Biochemist: A phenylalanine on a short helix stands out at this site on the NTR domain of human WAP, Kazal, immunoglobulin, Kunitz and NTR domain-containing protein 2.

The target sequence is: CRACKPRQKLVTSFCRSDFVILGRVSELTEEPDSGRALVTVDEVLKDEKMGLKFLGQEPLEVTLLHVDWACPCPNVTVSEMPLIIMGEVDGGMAMLRPDSFVGASSARRVRKLREVMHKKTC

The starting antibody Fv is: VH: QVQLQESGAGLVKPSETLSLTCGVAGGSIIIARWSWIRQPPGKGLEWIGEIFVGGYTNYNPSLKSRVTISVDTSKSQFSLKLSSVTAADTAVYYCARTSGPFRPSLGMDYWGQGTLVTVSS VL: DIQMTQSPSILSASVGDRVTITCRASQSVGFNLAWYQQKPGKAPTLVIYDRRKLHSGVPSRFSGTESGTEFTLTISSLQPDDFATYYCQQSQYGPITFGQGTKLEIK

Folding the sequences together gives this model.
């Protein structure tokens, strides 16, 4: 299994994405070239298309597009590890592409994203 | 437990605006997706659009230039306006709910009984 | 737009028969496939969601299966109450689209 394509830079991905959340993947269902993740959302950092502030305790349903499960990108697994997840919204449906940013939720990354949000430097 | 009821004028003149309201009883209007669907007599179903949490809307691109869906939370109602109607807009109009605004795979579990709107001179 | 094509358009069957209605999507629609039943003069009612899950109150004789872009609704032993028109629906990609319907008639 080769590593995924080089990840896009954190800030570039944030600016291009329709939503950005901090969350944990609680369920994952695989299909031959797609998948579905249920994400327990800990915090919403960006949302322009779906009203995620009203999520409450419900999981967010996220479709994974064009996934090769022999070598998945982004590499999403069921885990208690908090992740930064950045994706797109189409028809009110949250989606990830193979080049979508998914990565560990470090304090440095989160602080950087909050600065971008606050200063509106997209 | 959730009950939906369409209301509005059943006859609309060509070029005017079709206006319908869906009353919602037995549940919170904010925590779901609310759709309008129409069915011309003897034909299949066509999704018009939806409104969900925070007032976000998605419209069928074929109708988007003429459609407005809105919600009035104080009256537990959501509404459809379709402008510039023609005879092709004659149909039974339904309102429907999808449970859980962030889980669209749950389907449209409650429907109103439908109301016929005829576009005629 | 994703086209949902049902077959057959009309299906004649007798009480007790096993019947299968097919819905083919023009491209992959993942998990967001539902089936509805509609009787004359009435609103549609949800039968199957999430491709194969039965809606509350739907008899266990109804089931759904999927293979690629092809989806089926099966009624294992047809009852008088099951004669109706059936629609499939995808909600994976906007706009939400329905199949053209399959009318299930008494033979």
């Amino acid at each position: 299994c080769r590593a995924c394509k080089p990840r896009q830079k954190l800030v570039t991905s944030f600016c291009r994405s329709d939503f950005v959340i901090l969350g944990r993947v609680s369920e994952l269902t695989e299909e031959p070239d797609s998948g579905r993740a249920l994400v327990t959302v800990d915090e919403v950092l960006k949302d322009e298309k779906m009203g995620l502030k009203f999520l409450g305790q419900e999981p967010l349903e996220v479709t994974l597009l064009h996934v090769d499960w022999a070598c998945p990108c982004p590499n999403v697994t069921v885990s208690e590890m908090p992740l930064i997840i950045m994706g797109e919204v189409d028809g009110g449906m949250a989606m990830l592409r193979p080049d979508s940013f998914v990565g560990a939720s470090s304090a440095r990354r989160v602080r950087k994203l909050r600065e971008v949000m606050h200063k509106k430097t997209c | 437990q959730v009950q939906l009821q369409e209301s509005g004028a059943g006859l609309v003149k060509p070029s005017e605006t079709l206006s319908l309201t869906c009353g919602v009883a037995g549940g919170s209007i904010i925590i779901a997706r609310w759709s309008w669907i129409r069915q011309p007599p003897g034909k299949g179903l066509e999704w018009i659009g939806e409104i969900f949490v925070g007032g976000y809307t998605n419209y069928n691109p074929s109708l988007k230039s003429r459609v407005t869906i809105s919600v009035d939370t104080s009256k537990s109602q959501f509404s459809l306006k379709l402008s510039s109607v023609t005879a092709a807009d004659t149909a039974v109009y339904y309102c429907a709910r999808t449970s859980g605004p962030f889980r669209p795979s749950l389907g449209m579990d409650y429907w109103g009984q439908g109301t016929l709107v005829t576009v005629s001179s | 737009d994703i086209q949902m094509t049902q077959s057959p358009s009309i299906l004649s069957a007798s009480v007790g028969d096993r019947v299968t209605i097919t819905c083919r999507a023009s491209q992959s629609v993942g998990f967001n496939l539902a089936w509805y039943q509609q009787k004359p003069g009435k609103a549609p009612t949800l039968v199957i969601y999430d491709r194969r899950k039965l809606h509350s109150g739907v008899p266990s004789r109804f089931s759904g299966t999927e293979s690629g872009t092809e989806f089926t609704l099966t009624i294992s032993s047809l009852q008088p109450d099951d004669f109706a028109t059936y629609y499939c629906q995808q909600s994976q990609y906007g706009p939400i689209t329905f199949g053209q319907g399959t009318k299930l008639e008494i033979k």

Structural biologist: That residue is the target's Phe54. Numbering is sequential along each chain; antibody residues carry VH or VL, and the rest are the target's. Every structure, gain, loss and unchanged result here is a computed estimate, not a measurement.

Biochemist: What does VH Gly100→Ser do? The glycine only grazes Glu58.

Structural biologist: Predicted binding is essentially unchanged, although the serine hydrogen-bonds to Glu58. The starting sequence remains the working design, our basis for comparison.

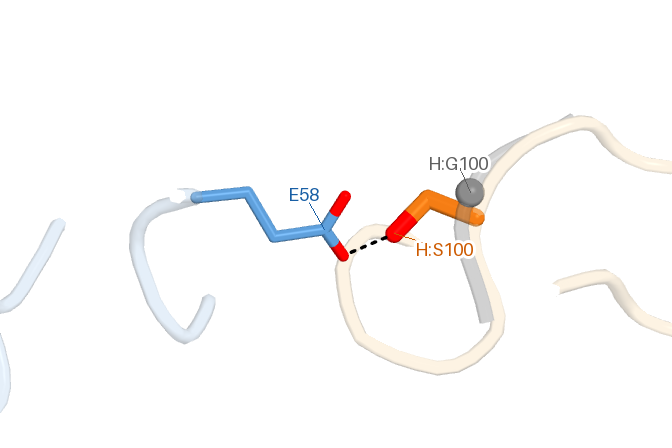
VH Gly100→Ser beside Glu58, with the old residue gray, the new one orange and target residues blue. Throughout, dashed lines are the polar contacts of just the one model drawn; only those that persist from model to model count as bonds in the text.

Biochemist: And VH Arg103→Ser? The arginine lies near Arg36, rests on Leu38 and forms a salt bridge with Glu61.

Structural biologist: That is predicted to weaken binding. Serine hardly reaches Glu61, so the lost bridge and packing probably outweigh any relief from repulsion by Arg36.

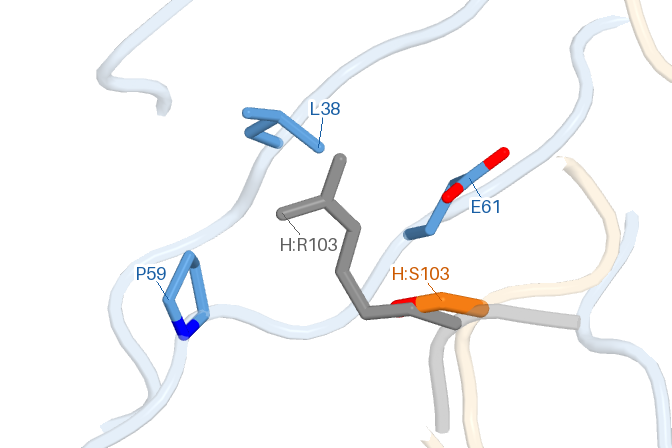
VH Arg103→Ser with Leu38, Pro59 and Glu61.

Biochemist: VL Asn32 brushes Glu61 and Met93. What about VL Asn32→Phe?

Structural biologist: Binding is predicted to weaken. The ring packs against both, but VL Gln92 loses its hydrogen bond to Thr63. Covering charged Glu61 with a nonpolar group may also be costly.

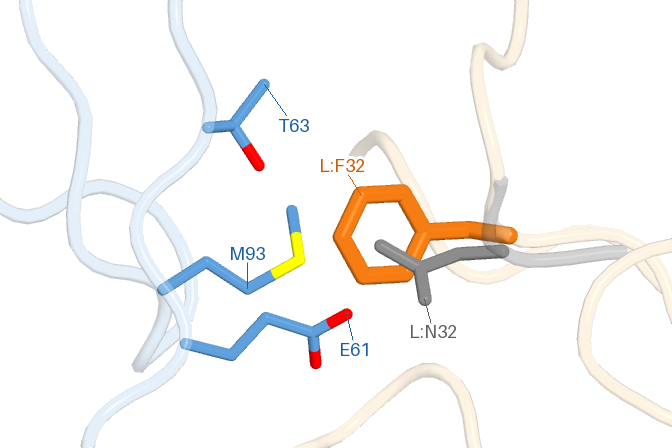
VL Asn32→Phe with Glu61, Thr63 and Met93.

Biochemist: How does VH Phe52→Glu + VH Tyr56→Phe + VH Arg103→Asp fare?

Structural biologist: Beforehand, VH Phe52 touches Met50 and Gly92, VH Tyr56 lies along Lys49 to Gly51, and VH Arg103 pairs with Glu61. The combination is predicted to weaken binding greatly. Its placement is too uncertain to read contacts from. Aspartate might repel Glu61, but no single substitution can be blamed.

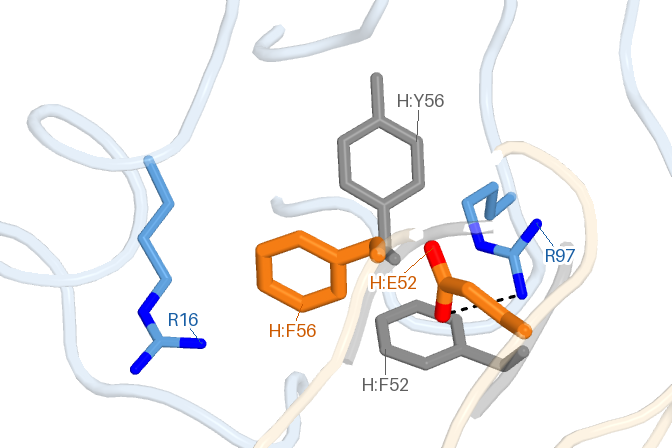
VH Phe52→Glu + VH Tyr56→Phe with Arg16 and Arg97, the old binder overlaid on the new pose.

Biochemist: VH Gly55, in CDR-H2, has no lasting contact. What happens with VH Gly55→Ile?

Structural biologist: It is predicted to strengthen binding, and this mutant becomes the working design. Isoleucine settles against Met50, Gly51 and Phe54. Burying that nonpolar patch apparently outweighs losing the hydrogen bond from VH Arg33 to the Gly92 backbone.

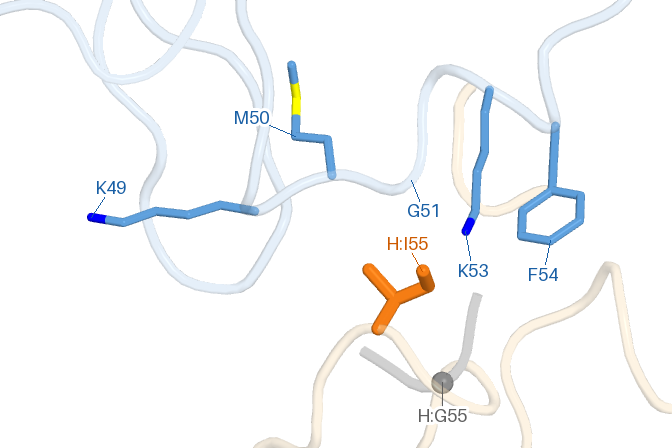
VH Gly55→Ile with Met50, Gly51 and Phe54.

Biochemist: What of VH Phe102→Tyr + VH Leu106→Lys + VL Gln92→Phe?

Structural biologist: VH Phe102 nestles among Gly51, Leu52, Phe54, Leu55 and Leu60, VH Leu106 has no stable contact, and VL Gln92 bonds to Thr63. Together the substitutions are predicted to weaken binding. Tyrosine keeps that packing, adds Met50 and bonds to the Gly51 backbone; lysine finds no partner; VL Phe92 trades the hydrogen bond for packing on Thr63 and Met93. That trade or a buried hydroxyl could be responsible.

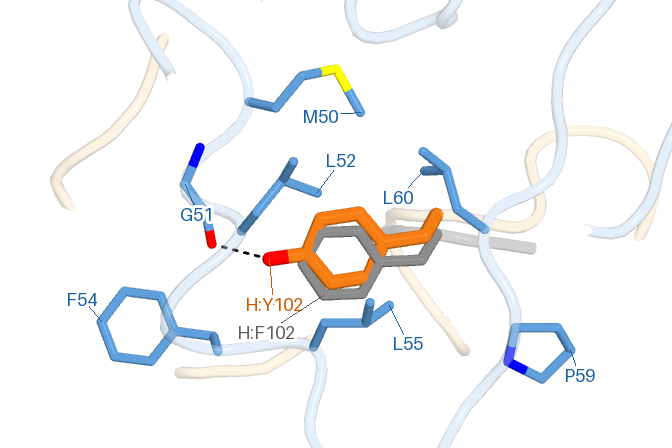
VH Phe102→Tyr with Gly51, Leu52, Phe54, Leu55 and Leu60.

Biochemist: And VH Ile55→Lys + VH Met108→Lys + VL Gln92→Phe?

Structural biologist: The isoleucine covers the Phe54 patch, the methionine has no regular target contact, and the glutamine bonds to Thr63. Predicted binding weakens. Neither lysine engages the target, while VL Phe92 leans on Thr63 and Leu65. Uncovering the patch is a plausible cause, though not an isolated one.

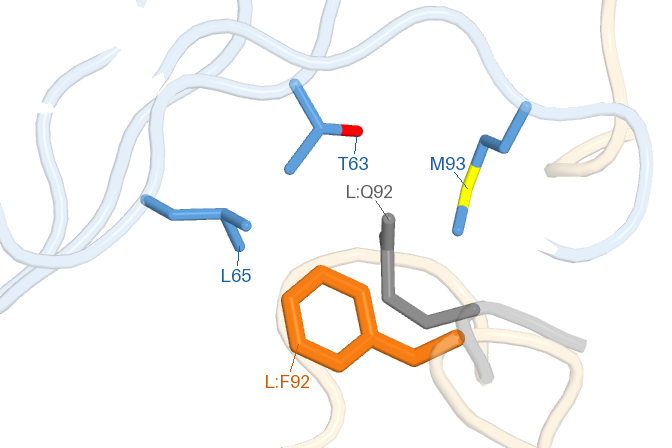
VL Gln92→Phe with Thr63, Leu65 and Met93.

Biochemist: Take VH Ser99→Gly + VH Gly100→Ser + VL Tyr93→Phe. The first has no consistent contact, the second skims Glu58, and the third touches Met95.

Structural biologist: This set is predicted to strengthen binding, so all three enter the working design. VH Ser100 bonds to Glu58, while VH Gly99 and VL Phe93 hold no steady contacts. The serine alone was neutral earlier, so the contacts do not explain the gain.

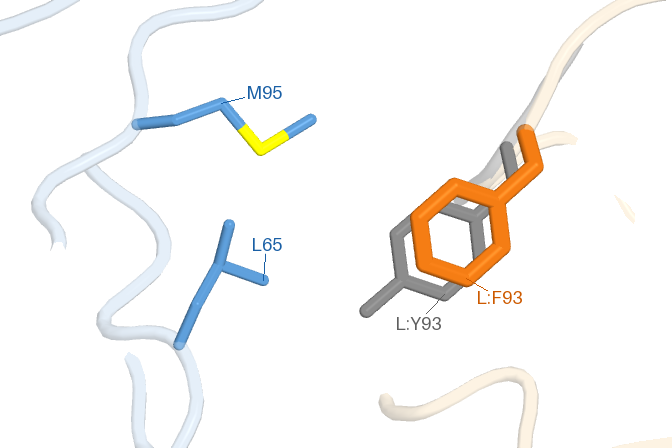
VL Tyr93→Phe with Leu65 and Met95.

Biochemist: What about VH Tyr56→Trp + VH Pro104→Tyr + VL Phe31→Tyr?

Structural biologist: Currently VH Tyr56 touches Gly92, VH Pro104 meets Glu61 and Met93, and VL Phe31 covers Thr29, Glu31, Gly35 and Arg36. The prediction is slightly weaker binding. Tryptophan keeps Gly92, and both new tyrosines make hydrogen bonds to the target backbone. These may not repay the lost packing on Thr29 and Glu31, or the loss of proline's rigidity.

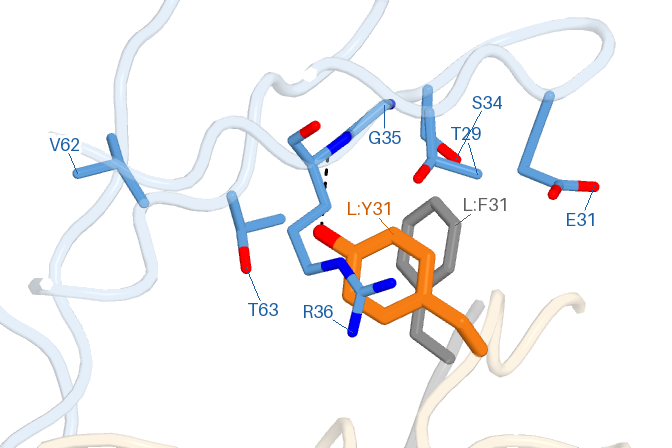
VL Phe31→Tyr with Thr29, Glu31, Gly35 and Arg36.

Biochemist: VH Ile55 now rests on Met50 and Gly51. What does VH Ile55→Gly do?

Structural biologist: Reverting is predicted to weaken binding. Glycine loses those contacts, and VH Ile31 and VH Phe52 come off Phe54, suggesting that isoleucine also helps seat its neighbors.

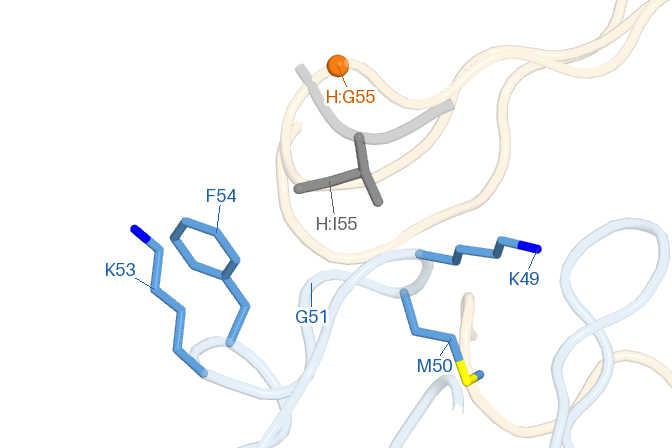
VH Ile55→Gly with Met50, Gly51 and Phe54.

Biochemist: And VH Phe102→Met, where the ring sits among Phe54 and the leucines?

Structural biologist: Binding is predicted to weaken sharply. Methionine retains the leucines and the backbone bond to Glu61 and picks up Met50, but loses Gly51, Phe54 and Glu58. A flexible chain probably fills this pocket less well than a broad, rigid ring.

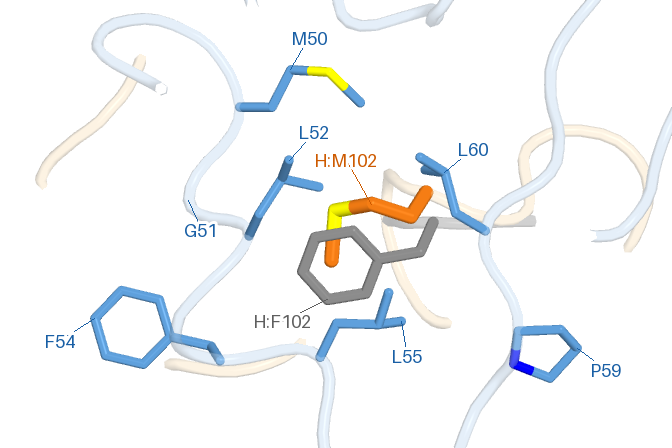
VH Phe102→Met with Met50, Leu52, Phe54, Leu55 and Leu60.

Biochemist: How about VL Asn32→Glu? The asparagine lightly touches Arg36, Glu61 and Met93.

Structural biologist: It is predicted to weaken binding slightly. The new carboxylate sits near Glu61, and the two likely repel.

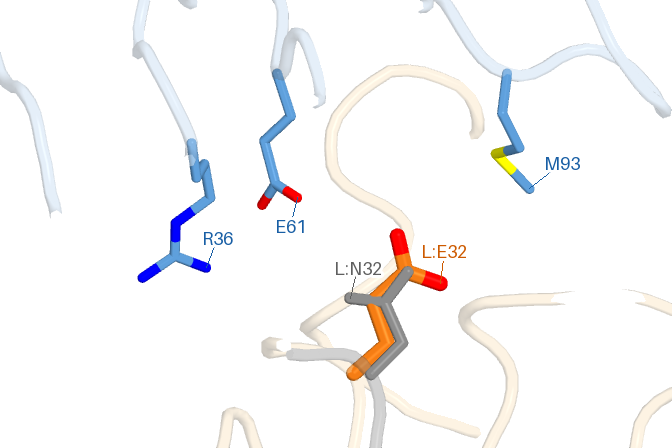
VL Asn32→Glu with Arg36, Glu61 and Met93.

Biochemist: VL Gly30, in CDR-L1, makes no persistent contact. What comes of VL Gly30→Leu?

Structural biologist: Predicted binding strengthens, and the leucine joins the working design. It packs against Ser34 while VL Phe93 gains Leu65, probably enlarging the buried surface.

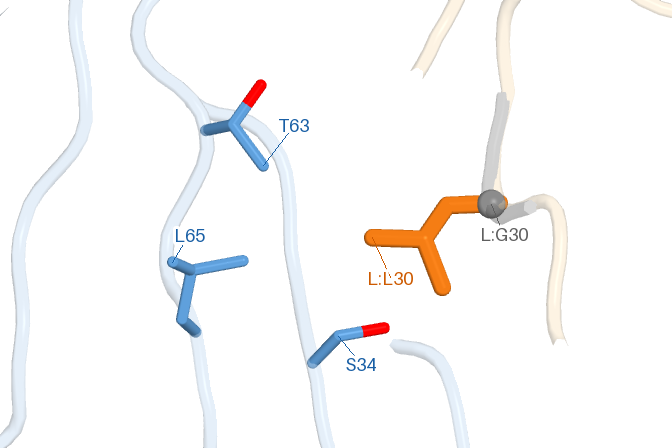
VL Gly30→Leu with Ser34, Thr63 and Leu65.

Biochemist: And VH Ser100→Tyr, replacing the serine bonded to Glu58?

Structural biologist: Binding is predicted to hold level, so serine stays. Tyrosine lies against Glu58 and bonds to the Leu55 backbone, apparently an even exchange.

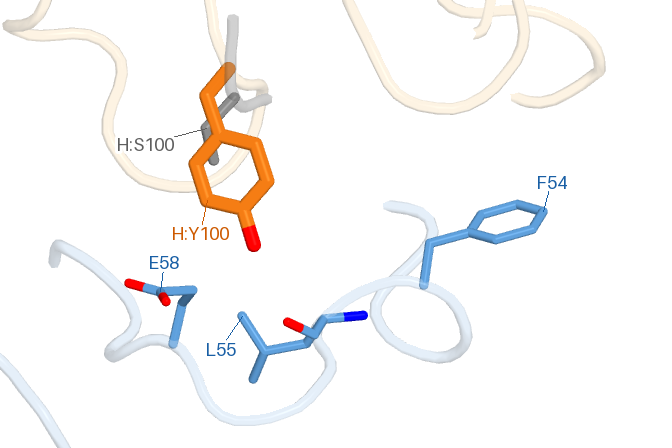
VH Ser100→Tyr with Phe54, Leu55 and Glu58.

Biochemist: What does VH Ile31→Phe + VH Asn58→Ile + VL Leu30→Asn do? The old residues touch Phe54, Gly91 and Ser34, respectively.

Structural biologist: It is predicted to weaken binding. VH Phe31 loses Phe54, VH Ile58 touches Gly91 without asparagine's hydrogen bond to its backbone, and VL Asn30 swaps packing for a hydrogen bond to Ser34. Any of these could contribute.

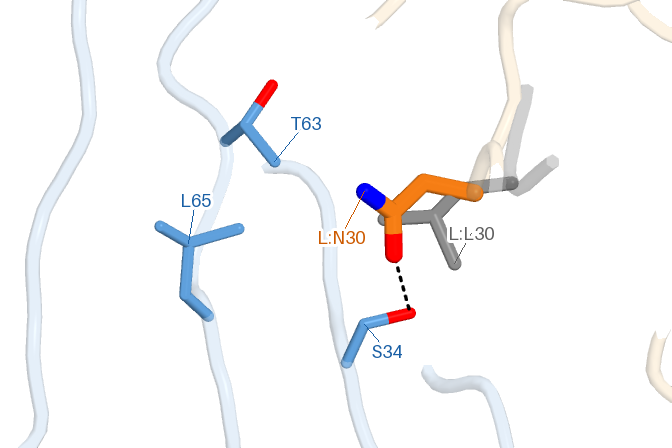
VL Leu30→Asn with Ser34, Thr63 and Leu65.

Biochemist: Which mutant comes out best overall?

Structural biologist: The one carrying VH Gly55→Ile + VH Ser99→Gly + VH Gly100→Ser + VL Gly30→Leu + VL Tyr93→Phe. Together these are predicted to strengthen binding greatly over the start, with a confidently modelled interface.

Its sequence is: VH: QVQLQESGAGLVKPSETLSLTCGVAGGSIIIARWSWIRQPPGKGLEWIGEIFVGIYTNYNPSLKSRVTISVDTSKSQFSLKLSSVTAADTAVYYCARTGSPFRPSLGMDYWGQGTLVTVSS VL: DIQMTQSPSILSASVGDRVTITCRASQSVLFNLAWYQQKPGKAPTLVIYDRRKLHSGVPSRFSGTESGTEFTLTISSLQPDDFATYYCQQSQFGPITFGQGTKLEIK

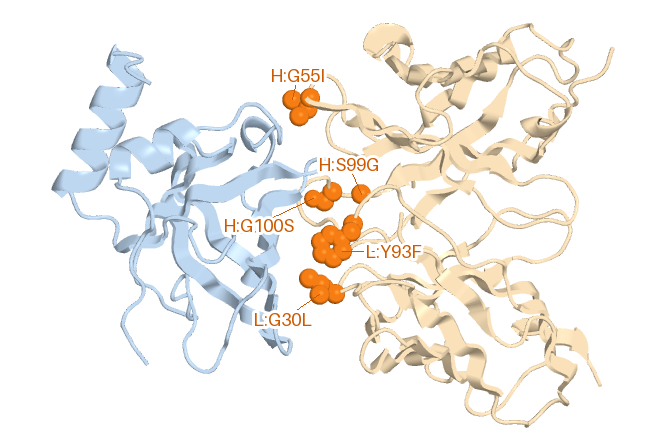
The whole final complex, target pale blue and binder pale orange, with side chains that differ from the start as orange spheres.

Biochemist: So what does this target want from a binder?

Structural biologist: The predictions favor nonpolar cover around Phe54: phenylalanine at VH 102 in the leucine-lined pocket and isoleucine at VH 55, supported by VH Ile31 and VH Phe52. They also favor arginine at VH 103 to pair with Glu61, and leucine at VL 30 against Ser34. In the model, VL Phe31 adds packing, while VL Asp50 and VL Arg51 form salt bridges with Arg36 and Glu31, though no mutant tests those bridges. VH 100 tolerates small or large residues.

They disfavor methionine at VH 102, glycine at VH 55, serine at VH 103, and a ring or an acid at VL 32 beside Glu61. Extra hydrogen bonds alone do not reliably strengthen predicted binding.